# Fitting a nanobody to a helical face of bacteriophage Gp15

The nanobody covered a surface of the Lachnospiraceae bacteriophage Gp15 protein built from two helices and their neighbouring loops. Leucines, methionines and an isoleucine gave it a hydrophobic character, interrupted by a glutamine, a histidine and several charged side chains.

Target sequence: MNANIILNRLPDRVEIGGKEYQIRSDFRTSILFEAMIRSTLNDKEKLIQMLHMYYPVIPQETGEAIKKAVWFYNCGREPQKEQCEKNHTKQEFKRHKTSYSFEQDAPYIYADFLREYKINLRRIESEELHWWEFNALFDSLSENSKIKKIMYWRTCDTAGMSRKEVQRINELRKYYKLEDELSCSAKISLAQRNQRMKDYVQKRFQEVNRRVET

Starting nanobody: QVQLVESGGGVVQTGDSLMLSCTVSGHTSSVKYAGWFRQTPRKQREFVAAIYTTDGSTIYGNSVKGRFTVSRDNAKNMVYLRMNSLKPEDTAVYFCAVAIPSYGLVIFPQGYNYWGQGTQVTVSS

Predicted starting complex, target first:
């Protein structure tokens, strides 16, 4: 059941093994969870961190607790495994899987929320903004918001654009490039990871020099 | 209020072992996890290891996995870092830190509320 955010109480508890457990519903917990998932921790360590992040009292049924934390993070959507036909489109979805980072894009997201909603994300008291509320507001930011423009530039299909416009999009993609593409980090070789780190360092050095010159 | 004091630092040779201790005092019942960080001049603090008070789960930084062990003694309010197979790259000031009702990440310094003063570890080549 998807929550009707207007009519239903947003969840701050989950039922596991016939008992109720508090789940941390503040939007900041889930933002930090995304940062944790993108970290270099191994899968077991990520599960340990997830349980401690979401549950003040960790349920004994850790498998069900993991499922409920994932359900909560996905705003109440249950993941469903699908068979063979999705394998053909899976590669295309992976190419556009991540278009923003709450860590790298934080200044744009902060400014956009303040501009469009008059919400100061740095001034929100504990538990005053539920993760599902934040996610709905983030998804509803206008096309003209800075973060939505950046997401568009990172992912847009340039087919049918003029040569000049494609060149401009490529320049914007270089400038706003996500510095840590975690969806591929566990699958790439050590040499590729080292090269990505060198590119990351070089980009940040160029950004600092550009600010000093301007 | 919580206070932390590190001890056990010193000068050792490559390949040696060393154990750091962190005494945690004050309102220690609120501590959710404890961690070790290290810092060299001009660098940000690097995550070394962390341990949760509730179930003893541990998390390690990639550069120390398999060599370092974090542990705790609840009765004594002590947190330990045993460092084996030390390398010159392990030379740093080591800090103990604790978190009190936090949902932060153990790997980030921002996830910790209280910090010790640090203890120097120097590994000679």
């Amino acid at each position: 059941m998807n929550a009707n955010i207007i009519l239903n109480r947003l969840p701050d508890r989950v039922e596991i093994g016939g008992k109720e457990y508090q789940i941390r519903s503040d939007f900041r917990t889930s933002i930090l969870f995304e940062a944790m998932i993108r970290s270099t921790l191994n899968d077991k360590e990520k599960l340990i961190q997830m349980l401690h992040m979401y549950y003040p009292v960790i349920p004994q049924e850790t498998g069900e607790a993991i499922k409920k934390a994932v359900w909560f993070y996905n705003c109440g959507r249950e993941p469903q495994k699908e068979q063979c036909e999705k394998n053909h489109t899976k590669q295309e979805f992976k190419r556009h899987k991540t278009s923003y980072s709450f860590e790298q894009d934080a200044p744009y997201i902060y400014a956009d929320f303040l501009r469009e909603y008059k919400i100061n994300l740095r001034r929100i008291e504990s538990e005053e903004l539920h993760w599902w509320e934040f996610n709905a507001l983030f998804d509803s930011l206008s096309e003209n918001s800075k973060i939505k423009k950046i997401m568009y530039w990172r992912t847009c299909d340039t087919a049918g654009m003029s040569r000049k416009e494609v060149q401009r999009i490529n320049e914007l993609r270089k400038y706003y490039k996500l510095e840590d593409e975690l969806s591929c980090s566990a699958k790439i070789s050590l040499a590729q990871r080292n090269q990505r780190m060198k590119d990351y360092v070089q980009k940040r050095f160029q950004e600092v020099n550009r600010r000093v010159e301007t | 209020q919580v206070q932390l004091v590190e001890s056990g630092g010193g000068v050792v040779q490559t390949g040696d072992s060393l154990m750091l201790s962190c005494t945690v005092s004050g309102h220690t019942s609120s501590v959710k996890y404890a961690g070790w960080f290290r810092q060299t001049p001009r660098k940000q603090r690097e995550f070394v290891a962390a341990i949760y008070t509730t179930d003893g789960s541990t998390i390690y930084g990639n550069s120390v996995k398999g060599r370092f062990t974090v542990s705790r003694d609840n009765a004594k309010n002590m947190v330990y870092l045993r460092m084996n197979s030390l390398k010159p790259e392990d030379t740093a000031v080591y800090f103990c830190a604790v978190a009190i009702p936090s949902y932060g990440l153990v790997i980030f310094p921002q996830g910790y509320n209280y910090w010790g003063q640090g203890t120097q570890v120097t590994v000679s080549s």

Every structure and outcome here was computed, and none was measured. Numbering runs sequentially along each chain, without an antibody scheme.

At the start, the binder's CDR2 lay against target Glu45, Ile48, Gln49 and His52, while CDR3 reached across target Leu32, Ala35, Met36 and Met53. Binder framework residue Lys65 formed a salt bridge with target Glu45.

## Trial 1: Val106Ala and Ile107Val

Val106Ala and Ile107Val, both in CDR3, were predicted to strengthen binding and became the baseline. Ala106 stopped packing against target Gln49 but kept its backbone hydrogen bond to it. Val107 still met target Leu41 and added packing and a backbone hydrogen bond with Gln49. Binder Ile59 also reached Gln49, and binder Phe108 reached target Met36, suggesting that the smaller pair let the loops settle closer.

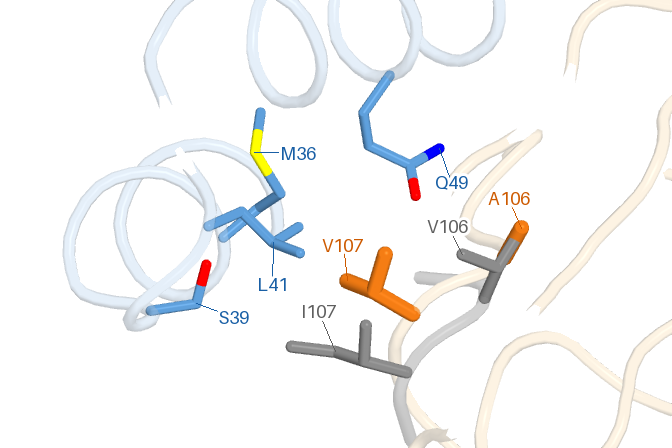
Val106Ala and Ile107Val beside target Met36, Ser39, Leu41 and Gln49, with old side chains gray, new ones orange and target residues blue. These views use one predicted model apiece and draw its polar contacts as dashes; the text goes by what most predictions agree on, which may be fewer bonds.

## Trial 2: Ala106Val and Val107Leu

Ala106Val with Val107Leu had a strongly negative predicted effect. Both side chains grew where the binder's backbone had bonded to target Gln49, and the complex could no longer be placed reliably. The combination may have crowded the loop.

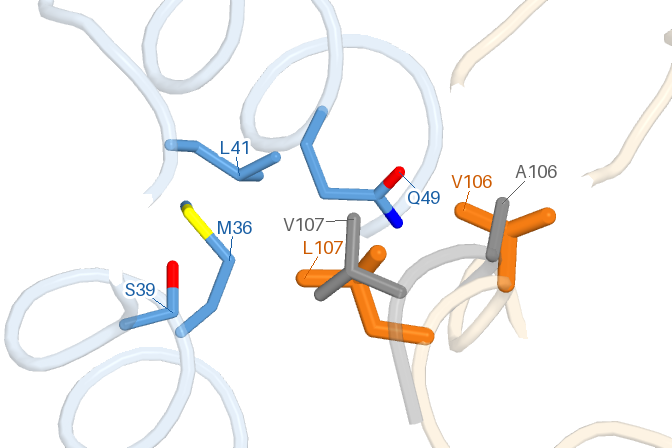
Ala106Val and Val107Leu near target Met36, Leu41 and Gln49.

## Trial 3: Tyr52Leu and Asp55Tyr

In CDR2, Tyr52Leu and Asp55Tyr were predicted to weaken binding greatly. Binder Tyr52 had hydrogen-bonded to target Gln49 and rested against target His52, whereas Asp55 only grazed the surface. Losing the ring at 52 was a plausible cause, but no dependable structure emerged and the changes were not separated.

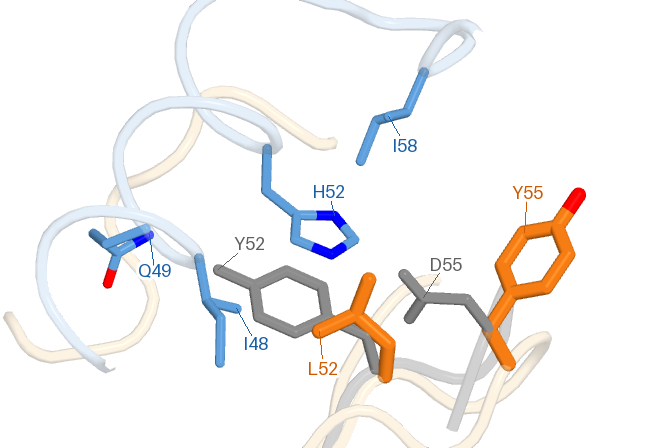
Tyr52Leu and Asp55Tyr laid onto the baseline pose, with target Ile48, Gln49, His52 and Ile58.

## Trial 4: Tyr52Gly and Leu105Met

The predicted effect of Tyr52Gly with Leu105Met was sharply negative. Glycine removed the ring beside target His52, while methionine put a more flexible chain where leucine had met target Leu32, Met36 and Met53. The new contacts were too uncertain to interpret.

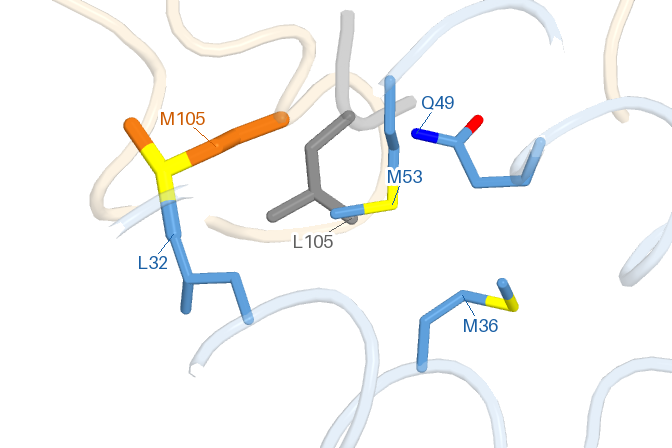
Leu105Met among target Leu32, Met36, Gln49 and Met53.

## Trial 5: Tyr52Phe and Leu105Ile

Tyr52Phe and Leu105Ile together were predicted to weaken binding severely. Phenylalanine lacks the hydroxyl available for bonding to target Gln49, and isoleucine branches nearer the backbone than leucine. Although both changes were conservative, no convincing bound arrangement remained, and neither could be blamed alone.

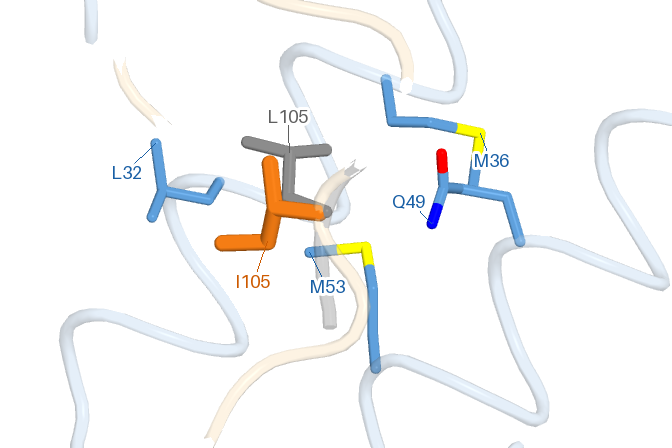
Leu105Ile superimposed on the baseline pose, with target Leu32, Met36, Gln49 and Met53.

## Trial 6: Ala34Ser

Ala34Ser left predicted binding essentially unchanged and was not kept. Neither residue at this CDR1 position made a lasting contact with the target, so the added hydroxyl apparently had little to offer.

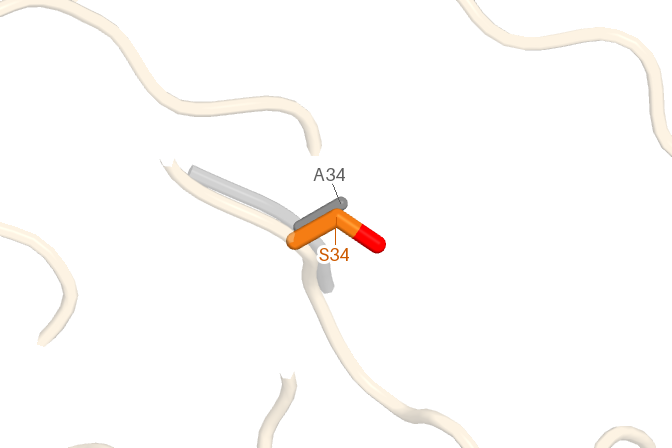
Ala34Ser, with no target residue near enough to draw.

## Trial 7: Tyr52His

On its own, Tyr52His had a large negative predicted effect. The new histidine packed against and hydrogen-bonded to the target's His52, but lost tyrosine's bond to target Gln49. Binder Val107 also lost its backbone bond to Gln49, and binder Ile59 left target Ile48. Binder Tyr33 gained contacts with target Gln49 and His52 without making up the difference. The smaller, more polar ring probably supported the surrounding interface less well.

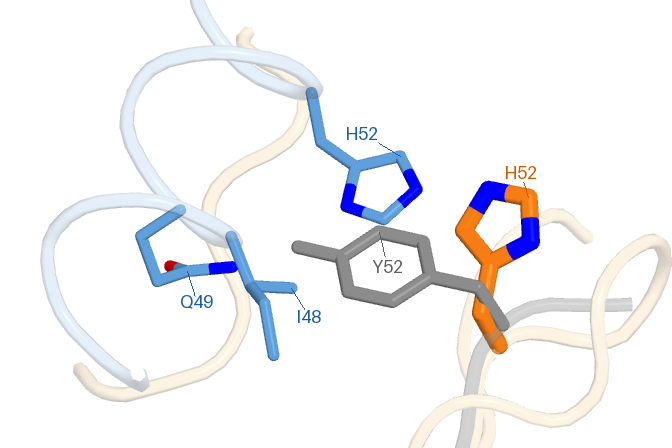
Tyr52His facing target Ile48, Gln49 and His52.

## Trial 8: Tyr103Asp and Val107Leu

Tyr103Asp with Val107Leu was predicted to weaken binding substantially. In CDR3, Tyr103 had lain against target Arg28 and Leu32, whereas the short, charged aspartate only brushed the target. Leu107 kept target Leu41 and reached Met36, but gave up Gln49. Binder Ile59 and Leu105 also lost some packing, despite small gains elsewhere.

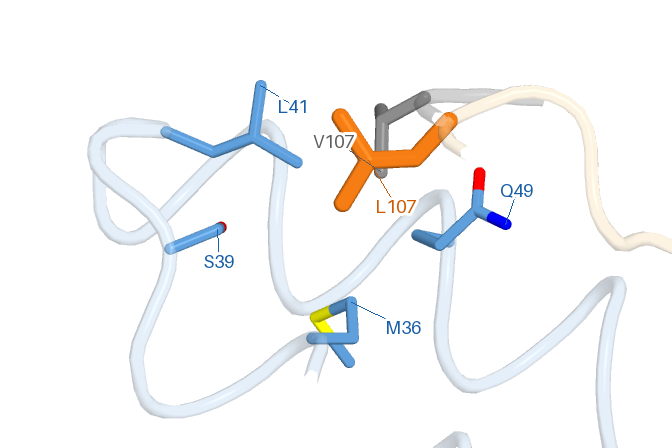
Val107Leu beside target Met36, Ser39, Leu41 and Gln49.

## Trial 9: Ser57Thr and Tyr103Asp

For Ser57Thr with Tyr103Asp, the predicted effect was negative. In CDR2, threonine packed against target Ile48 and His52, which serine had only skimmed. Asp103 again made only glancing contacts, so the lost aromatic packing seemed the likelier cause.

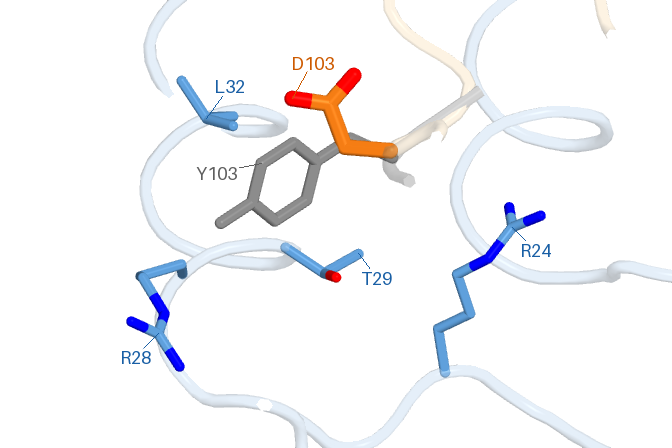
Tyr103Asp near target Arg24, Arg28, Thr29 and Leu32.

## Trial 10: Tyr52Ala and Tyr103Phe

Tyr52Ala and Tyr103Phe were predicted to weaken binding greatly, leaving no trustworthy model of the complex. Phenylalanine retained the ring that had met target Arg28 and Leu32, whereas alanine removed the one beside target Gln49 and His52. That made position 52 the stronger suspect, without clearing 103.

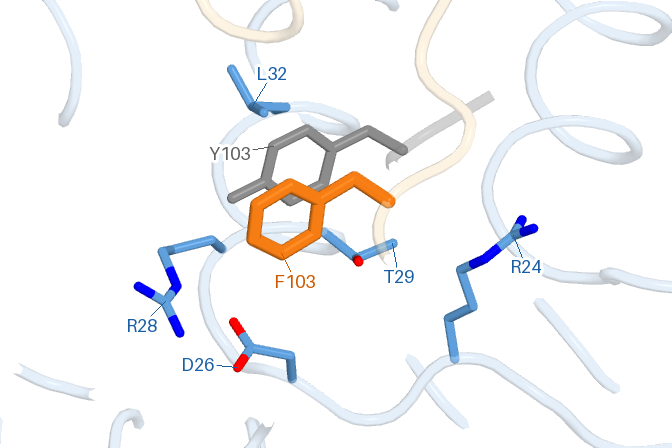
Tyr103Phe with target Arg24, Asp26, Arg28, Thr29 and Leu32.

## Trial 11: Ile59Lys and Gly104Leu

The prediction for Ile59Lys with Gly104Leu was strongly negative. CDR2's Ile59 had packed along target Glu45, Ile48 and Gln49, and CDR3's Gly104 had bonded to Gln49 through its backbone. Charge at the first site or bulk at the second could have spoiled the fit, but the variant's placement was unresolved.

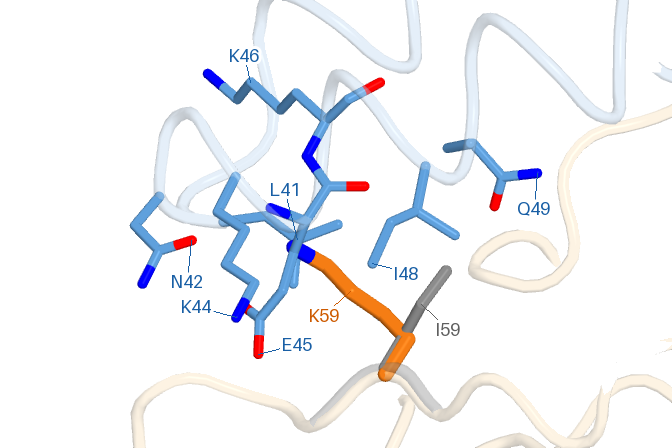
Ile59Lys laid onto the baseline pose, near target Leu41, Glu45, Ile48 and Gln49.

## Trial 12: Ser57Pro and Leu105Phe

Ser57Pro with Leu105Phe was predicted to weaken binding markedly. Proline may have distorted CDR2, or phenylalanine may have been too bulky for the patch formed by target Leu32, Met36 and Met53. There was no reliable structure to distinguish these possibilities.

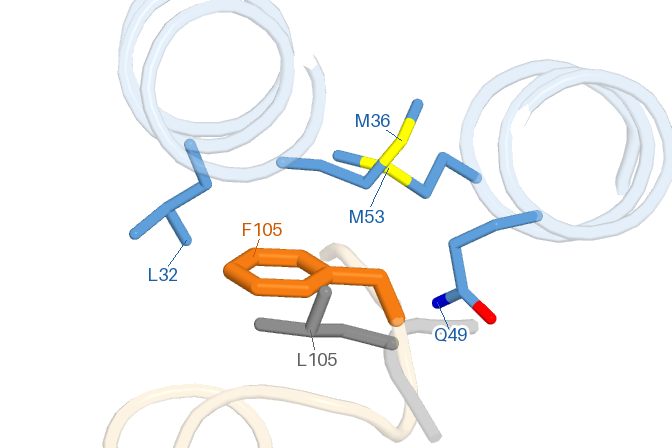
Leu105Phe among target Leu32, Met36, Gln49 and Met53.

## Trial 13: Leu105Ile and Ala106Val

Leu105Ile with Ala106Val had a positive predicted effect, and both entered the baseline. Ile105 kept the contacts with target Leu32, Met36 and Met53, while the restored Val106 added packing to its backbone bond with target Gln49. Binder Asn62 gained a hydrogen bond to target Thr40, although binder Tyr52 and Val107 lost theirs to Gln49.

Closer packing may have outweighed those lost bonds. Each change had earlier appeared in an unfavorable pair, so those results had not ruled out either residue.

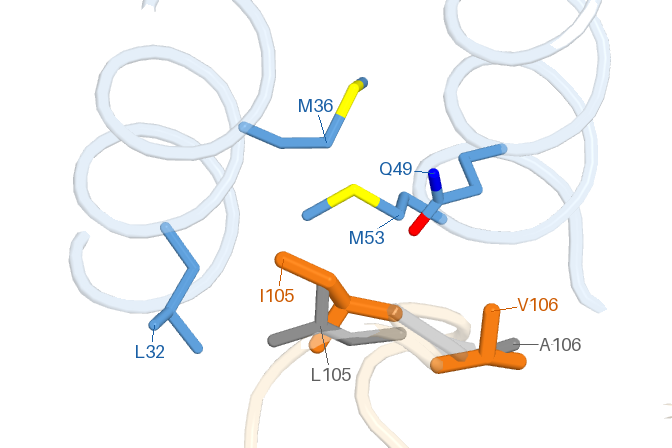
Leu105Ile and Ala106Val against target Leu32, Met36, Gln49 and Met53.

## Trial 14: Tyr52Thr and Ser102Pro

Tyr52Thr and Ser102Pro were predicted to weaken binding severely. Threonine removed the ring lying on target Ile48 and His52, and proline constrained the CDR3 backbone where it had hydrogen-bonded to target Arg24. Either could explain why no well-defined complex emerged.

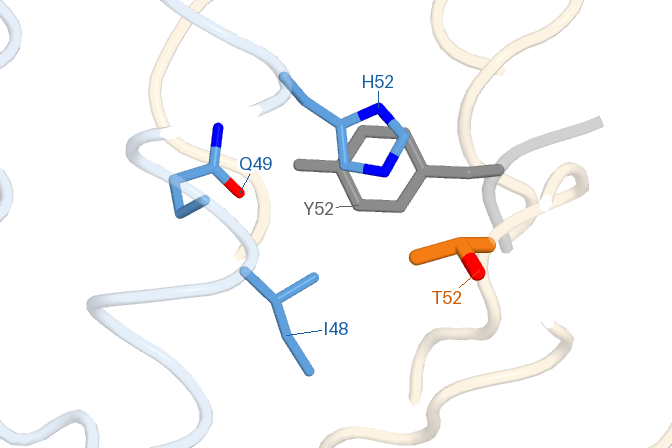
Tyr52Thr beside target Ile48, Gln49 and His52.

## Trial 15: Tyr52Phe and Val107Leu

Tyr52Phe with Val107Leu was predicted to be about neutral, and the baseline stood. Phe52 preserved the packing on target Ile48 and His52, suggesting that here the ring mattered more than the hydroxyl. Leu107 kept target Leu41 and again traded Gln49 for Met36, while neighbouring CDR3 contacts shifted. Both changes had previously accompanied large predicted losses, so their context appeared to matter.

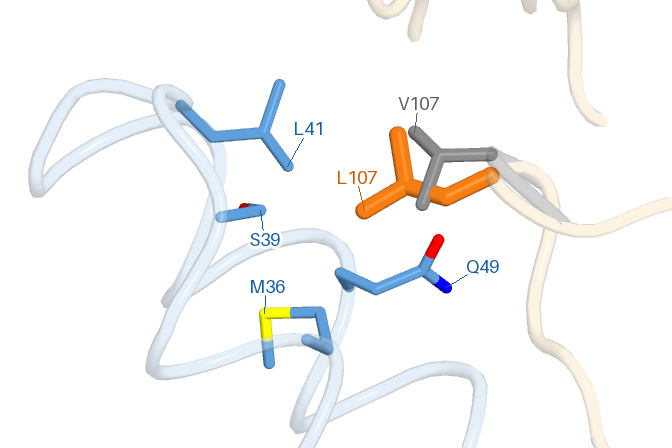
Val107Leu near target Met36, Ser39, Leu41 and Gln49.

## Trial 16: Phe108Arg

Phe108Arg was predicted to strengthen binding and was carried forward. This CDR3 position exchanged hydrophobic contact with target Ala35 and Met36 for a salt bridge to target Glu103, a partner suited to arginine's reach and positive charge. Binder Ser102 gained hydrogen bonds to target Arg24 and the backbone of target His52, and binder Tyr103 shifted from target Arg28 to Arg24. The new polar contacts apparently outweighed the losses, which included binder Asn62's bond to target Thr40 and binder Ile105's contact with target Met53.

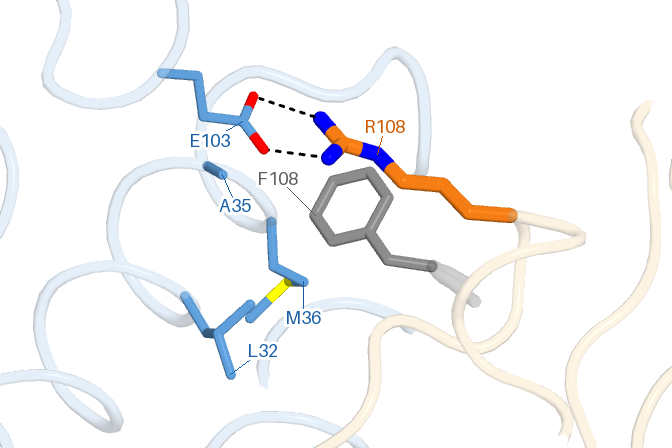
Phe108Arg with target Leu32, Ala35, Met36 and Glu103.

## Trial 17: Thr54Lys and Ser102Asn

Thr54Lys with Ser102Asn had a strongly negative predicted effect. In CDR2, Lys54 lost only a faint touch on target His52, and Asn102 kept both of serine's hydrogen bonds. The contacts did not explain so large a drop.

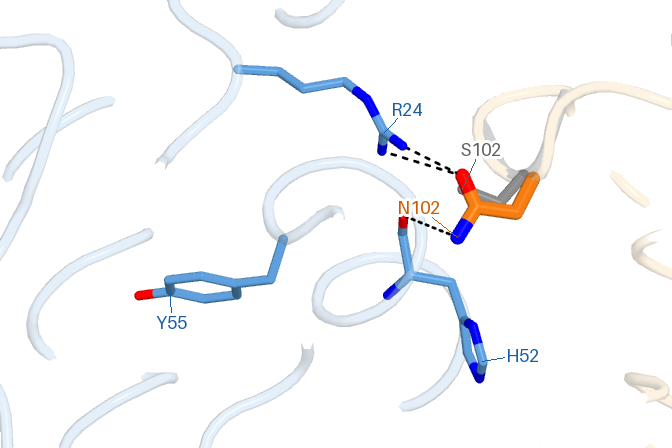
Ser102Asn near target Arg24, His52 and Tyr55.

## The final design: Leu105Ile, Ile107Val and Phe108Arg

The best design came from trial 16 and was predicted to bind far better than the start. It carried three net changes, all in CDR3, since position 106 had returned to valine.

Final nanobody: QVQLVESGGGVVQTGDSLMLSCTVSGHTSSVKYAGWFRQTPRKQREFVAAIYTTDGSTIYGNSVKGRFTVSRDNAKNMVYLRMNSLKPEDTAVYFCAVAIPSYGIVVRPQGYNYWGQGTQVTVSS

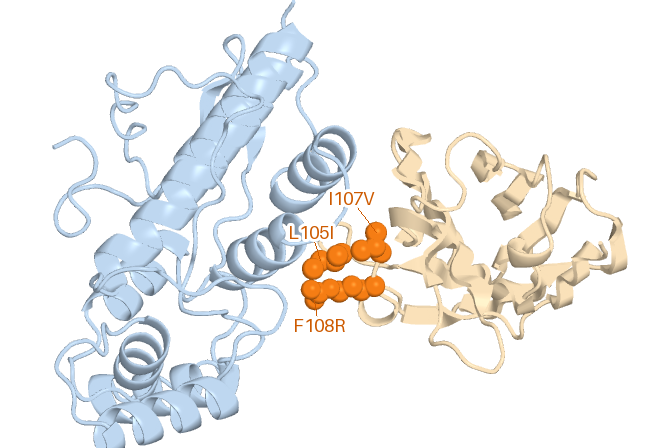
The final complex, with the target pale blue, the binder pale orange and side chains that differ from the start as orange spheres.

## What this surface wanted from a binder

The predictions favored a compact aliphatic stretch in CDR3: Ile105 against target Leu32, Ala35 and Met36, Val106 packing and backbone-bonding to target Gln49, and Val107 against target Leu41. In CDR2, they favored a six-membered aromatic ring at 52 over target Ile48 and His52, with tyrosine the safer choice, and retained Ile59 against target Leu41, Glu45 and Gln49.

Around that core, the preferred design paired Arg108 with target Glu103 and the unvaried Lys65 with target Glu45. Its Ser102 hydrogen-bonded to target Arg24 and His52, and its Tyr103 lay against target Arg24 and Met53.

The predictions argued against histidine or non-aromatic residues at binder position 52 and aspartate at 103. They also disfavored variants carrying proline at 57 or 102, lysine at 54 or 59, asparagine at 102, leucine at 104, or methionine or phenylalanine at 105. Apart from Tyr52His, these cautions all came from paired changes, so they applied most firmly to the combinations tried.